The surface this binder covered was a patch of strands, loops and a short stretch of helix on ThiS, a sulfur carrier protein from Gammaproteobacteria. It mixed nonpolar side chains with glutamates and arginines, and the binder was a helical minibinder of 63 residues. Every structure and binding outcome here was computed, and none was measured.

Here is the target: MARNRTTGRKRAQAAKVGFADPSRDNARMDILLNGEPRSLAPALTVLELLQLEGLADRRVAVEVNAEIVARGRHAEHRLADGDRVEIVHALGGG

And here is the starting design: MDELIEEFLERVRENPERTPASFWRRYAREVGENPSLRREVLEALREIGPDLAEIFEAYLARA

Predicted complex (target, then binder):
């Protein structure tokens, strides 16, 4: 109690508790992919994500944060930390 | 049905890159039961932008 002259200073507690940041060493980014967490290399494009998922040549619709990213923009659209990505594809085994 | 198609296409023409995903899902569901409407919408989407028909086809498969 000896140093706490500012009792309102404990606000950082919530930030301290809810915060865990292990991603500092590689500048990786974390996204939600179809509702599941994914850790990706920094500056990954939508096209590169599709390649990793084996979907680059498939008929898909890609949503980033509830907005469509058309195929012509896949190679230029860079994902950011915290993005919500949905990949909508026609058929798994058609 | 022409009014439904025109409403969807007008929205997409206005802002093809900023059309909410929910619009694509909704109209794919409405069109997915009619093969003639599918063809008409897909042809119109190709005229607006070459990648848009692919998007609609993905939602048609999921509808």
């Amino acid at each position: 109690m000896a140093r706490n002259r500012t009792t309102g200073r404990k606000r950082a507690q919530a930030a301290k508790v809810g915060f865990a940041d292990p991603s500092r060493d590689n500048a990786r980014m974390d996204i939600l992919l179809n509702g599941e967490p994914r850790s990706l290399a920094p500056a990954l494009t939508v096209l590169e994500l599709l390649q990793l998922e084996g979907l680059a040549d498939r008929r898909v619709a890609v949503e980033v944060n509830a907005e469509i990213v058309a195929r012509g923009r896949h190679a230029e659209h860079r994902l950011a930390d915290g993005d919500r990505v949905e990949i909508v594809h026609a058929l798994g085994g058609g | 049905m022409d009014e439904l198609i025109e409403e969807f296409l007008e929205r997409v023409r206005e802002n093809p890159e900023r059309t909410p995903a929910s619009f694509w899902r909704r109209y794919a569901r409405e069109v997915g039961e009619n093969p003639s409407l599918r063809r008409e919408v897909l042809e119109a989407l190709r005229e607006i932008g070459p990648d848009l028909a692919e998007i609609f086809e993905a939602y048609l498969a999921r509808a």

The binder's fourth helix laid I55, A58 and Y59 across the target's A61, I68 and V88. Around them, binder E17, E54 and E57 formed salt bridges with target R73, R71 and R59, respectively, while binder R25 paired with target E63. Each variant was built on the best design so far, which I'll call the baseline.

We begin with P20→V and E57→W, which lowered the predicted affinity. Binder P20, in a loop, had only grazed target A66, whereas E57 had supplied a negative charge that tryptophan lacks. The variant could not be placed reliably on the target, and neither replacement could be blamed alone.

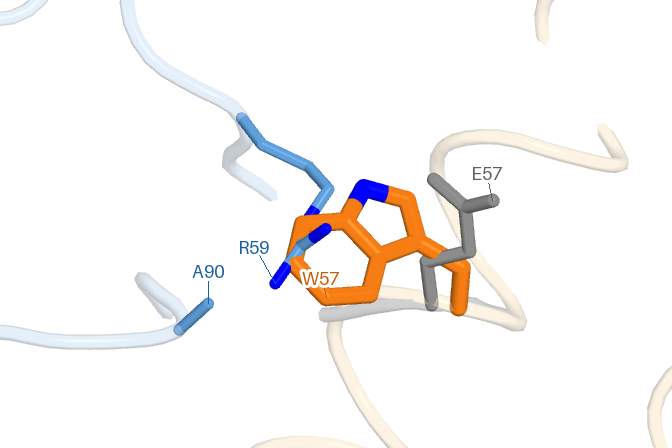
E57→W is overlaid on the earlier pose near target R59 and A90, with the old side chain gray, the new one orange and the target's residues blue. In every panel, a dashed line is a polar contact in that particular model; the text goes by what most predictions agree on, which may be fewer bonds.

Judged against the baseline, the variant with E17→A and D51→A had a looser predicted hold. Binder E17 had reached from its loop to target R73, and D51, on the fourth helix, had hydrogen-bonded to the backbone of target G72. Alanine's side chain can do neither, which may explain why no dependable pose emerged.

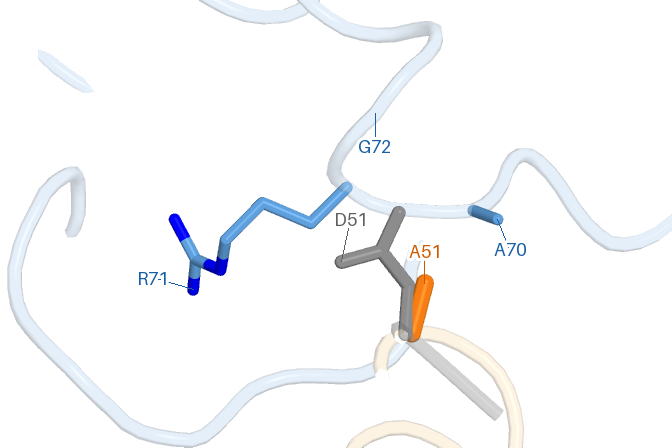
D51→A is overlaid on the earlier pose beside target A70, R71 and G72.

Together, T19→S, A21→M and R62→F were a predicted loss for binding. Binder T19 had brushed target I68, and R62 had rested on target V88. Binder A21, on the second helix, had sat against target E63 and I68, bonding backbone to backbone with A66. The new pose was uncertain, leaving the cause open.

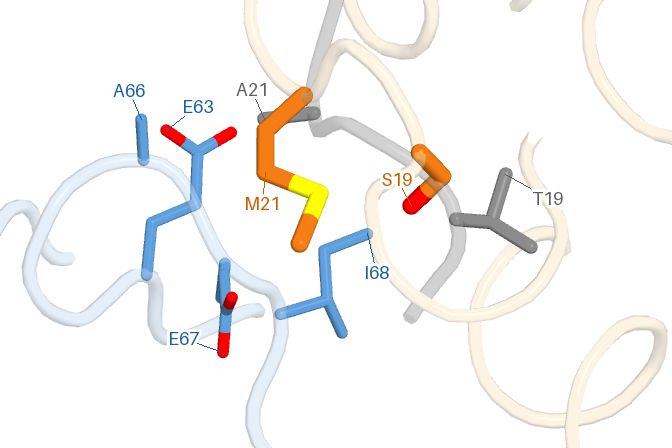
A21→M and T19→S appear with target E63, A66, E67 and I68.

For R62→K, the computed verdict was neutral. Lysine kept the positive charge near the binder's end but made scant contact with target V88, while binder T19 gained a backbone hydrogen bond to target I68. The baseline stayed as it was.

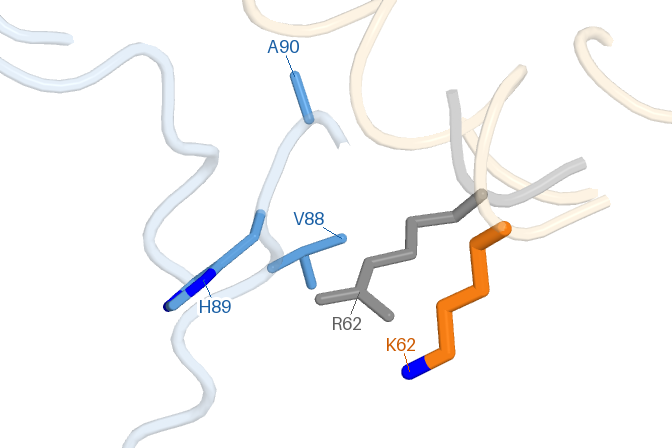
R62→K appears with target V88, H89 and A90.

With E54→R and E57→Y, predicted affinity fell. Both binder glutamates had faced target arginines, R71 and R59. No trustworthy pose remained, but removing two negative charges and adding a positive one plausibly suited that basic patch poorly.

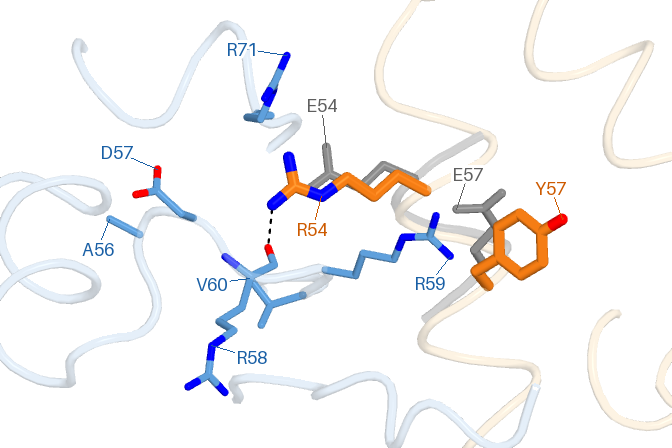
E54→R and E57→Y are shown with target residues including R59 and R71.

The variant carrying E17→G, I55→V and Y59→E was modelled to hold less firmly than the baseline. It gave up the acid facing target R73, shortened a nonpolar side chain, and removed a tyrosine that had covered target A61, I68 and V88 and hydrogen-bonded to E63. A glutamate there might be repelled, though the unresolved pose could not confirm it.

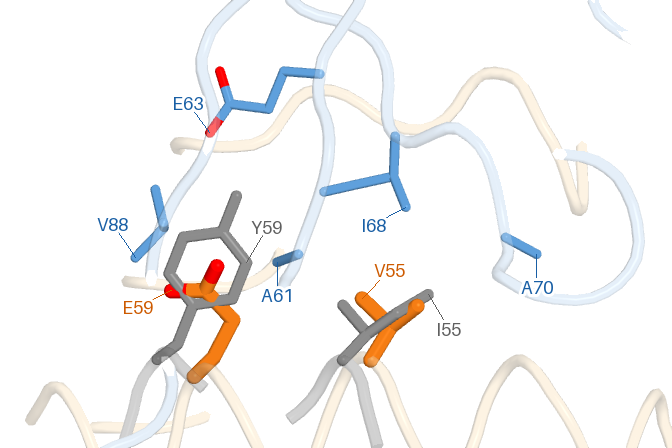
Y59→E and I55→V are shown with target A61, E63, I68, A70 and V88.

E57→R, on its own, was a loss for predicted binding. It put a positive charge where the binder had paired with target R59, and the pose became unreliable. Every variant lacking E57 had fared worse, suggesting that this salt bridge mattered.

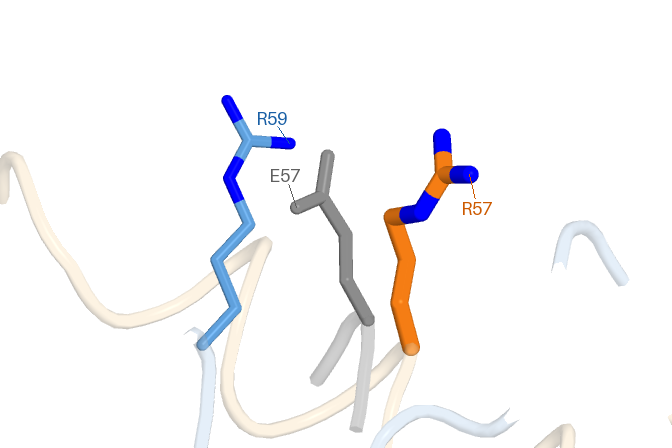
E57→R appears beside target R59.

Looking at A58→V, we got a favorable binding prediction. On the fourth helix, alanine had touched target V60, A61 and V88. Valine kept those neighbors and also reached R59 and A90, so its extra methyl groups probably filled spare room. This became the baseline.

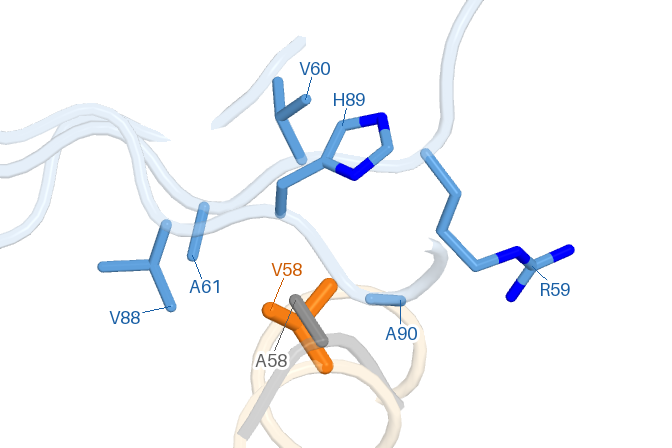
A58→V is shown among target R59, V60, A61, V88, H89 and A90.

With R18→H, predicted affinity stayed about level. The binder's loop arginine had skimmed target E67, and histidine hydrogen-bonded to it. Binder T19 and A21 also gained contacts with target I68, yet these additions brought no clear benefit, and the variant was set aside.

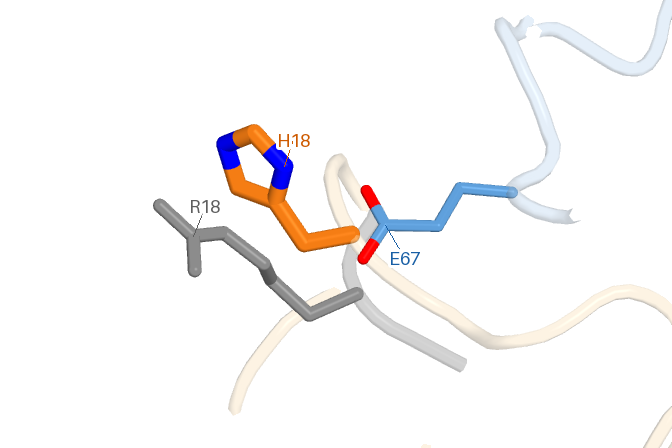
R18→H appears beside target E67.

Against the baseline, R18→H combined with W24→F and I55→T gave a firmer predicted hold. Binder H18 both hydrogen-bonded to and leaned on target E67, and binder T19 gained its backbone bond to target I68. The smaller F24, on the second helix, and T55 still touched I68, although T55 lost contact with target A70. Since histidine alone had been neutral, the gain presumably needed at least one of the other replacements. All three were carried forward.

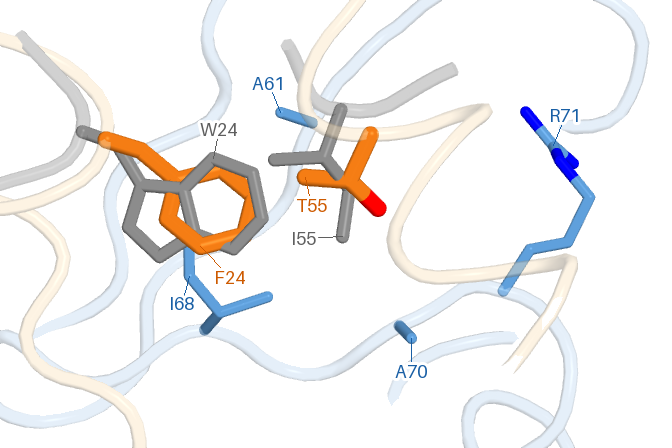
I55→T and W24→F are shown with target A61, I68, A70 and R71.

E17→N with T19→A was a predicted gain for binding. By now, binder E17 had a backbone hydrogen bond to target R73 but no salt bridge. Asparagine kept that bond and added another to R73, while binder A19 retained the backbone bond to target I68, which needs no hydroxyl. The added bond may have helped, but the replacements were not tested apart. Both were kept.

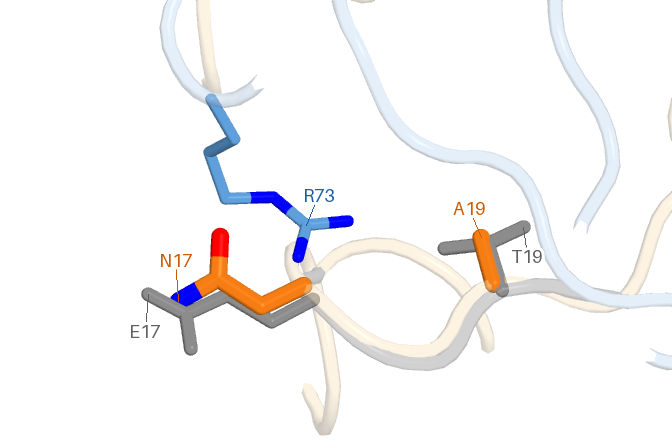
E17→N and T19→A appear with target R73.

For A21→L, the computed verdict was strongly unfavorable. Alanine had nestled against target E63 with its backbone bonded to target A66, and with leucine no convincing pose was found. Perhaps a bulky, branched side chain could not fit such a close approach.

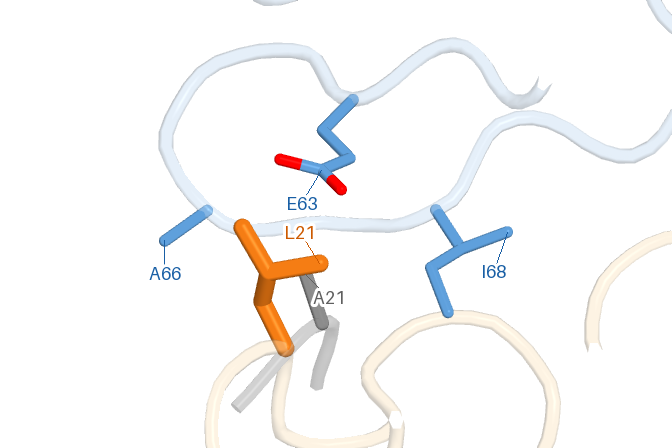
A21→L is shown near target E63, A66 and I68.

With F23→D, predicted affinity rose. Neither side chain at this position on the binder's second helix made lasting contact with the target, so the contacts did not explain the gain. The aspartate joined the baseline.

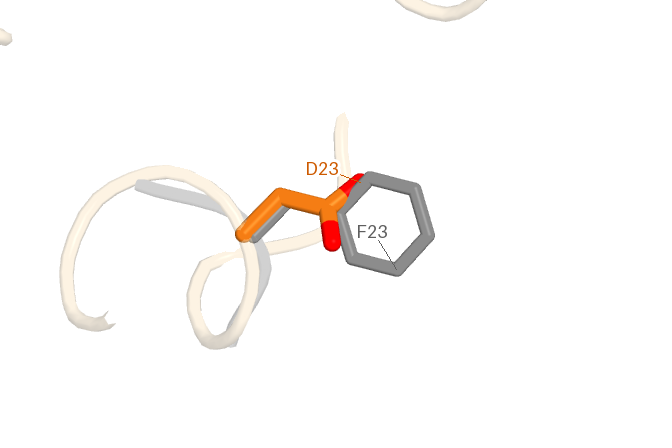
F23→D is shown with no target residue near enough to draw.

Compared with that baseline, D51→M with T55→L had a far looser predicted hold. Leucine touched target A61 as well as I68, but methionine, now against target R71, lost aspartate's hydrogen bond to the G72 backbone. Binder N17 also lost its backbone bond to target R73. Extra nonpolar contact apparently could not repay those polar losses.

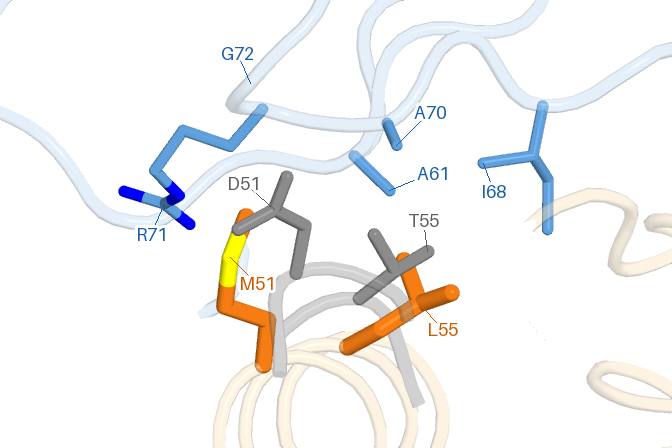
D51→M and T55→L appear with target A61, I68, A70, R71 and G72.

A21→K, E54→D and A61→L together were a loss for modelled binding. Binder K21 kept the backbone bond to target A66 and formed salt bridges with target E63 and E86, so a long, flexible side chain could be accommodated there. Binder D54 still paired with target R71, binder L61 touched target R59 as well as A90, and binder R25 gained a bridge to E86. The contacts offered no clear reason for the decline.

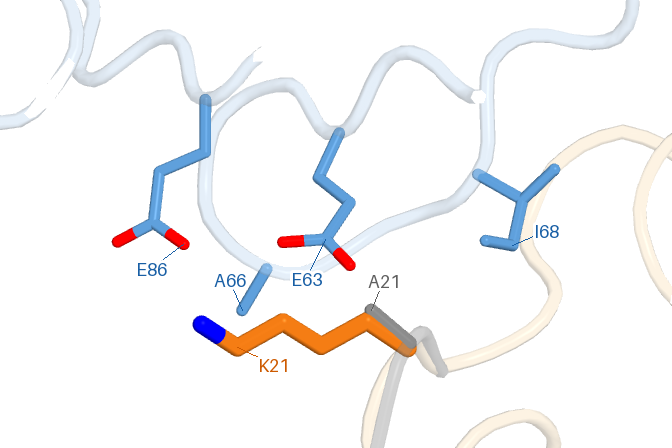
A21→K is shown with target E63, A66, I68 and E86.

Turning to R62→I, the binding prediction was favorable. Arginine had lain against target V88, whereas isoleucine only brushed V88, H89 and A90. A nonpolar side chain may have suited this spot better than arginine or lysine, though such light contacts were thin evidence. The replacement was kept.

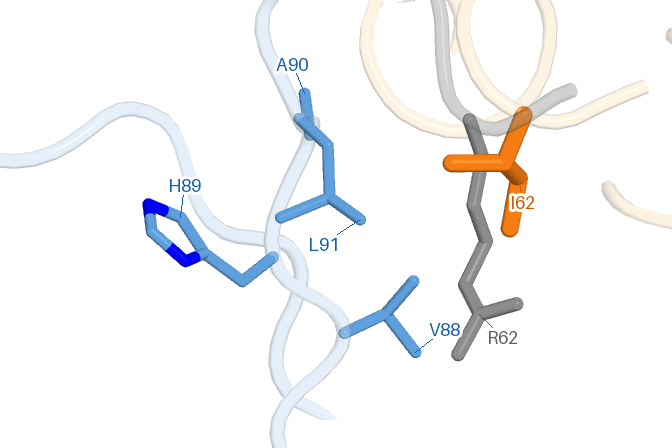
R62→I appears with target V88, H89, A90 and L91.

That variant was the best overall, predicted to bind far better than the start. It carried E17→N, R18→H, T19→A, F23→D, W24→F, I55→T, A58→V and R62→I.

Here is its sequence: MDELIEEFLERVRENPNHAPASDFRRYAREVGENPSLRREVLEALREIGPDLAETFEVYLAIA

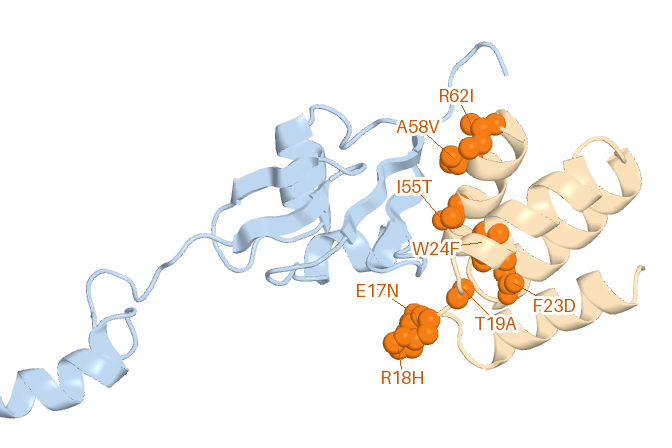
The whole final complex shows the target in pale blue and the binder in pale orange, with side chains that differ from the start as orange spheres.

So what did this target want from a binder? The predictions favored a nonpolar center, with binder V58 and Y59 over target A61 and V88, and binder F24 and T55 against target I68. Around it they favored complementary charges: binder E57 at target R59, E54 at target R71 and R25 at target E63, although only E57 was replaced alone. Hydrogen bonds completed the interface, from binder N17, H18 and D51 to target R73, E67 and G72, and from the backbones of binder A19 and A21 to target I68 and A66. At the margins, the predictions preferred aspartate at binder position 23 and isoleucine at 62.

They argued against reversing the charge at binder position 57 or putting leucine at 21, where alanine remained the preferred choice. Less directly, through variants with several replacements, they also argued against giving up the binder's D51, E54 or Y59.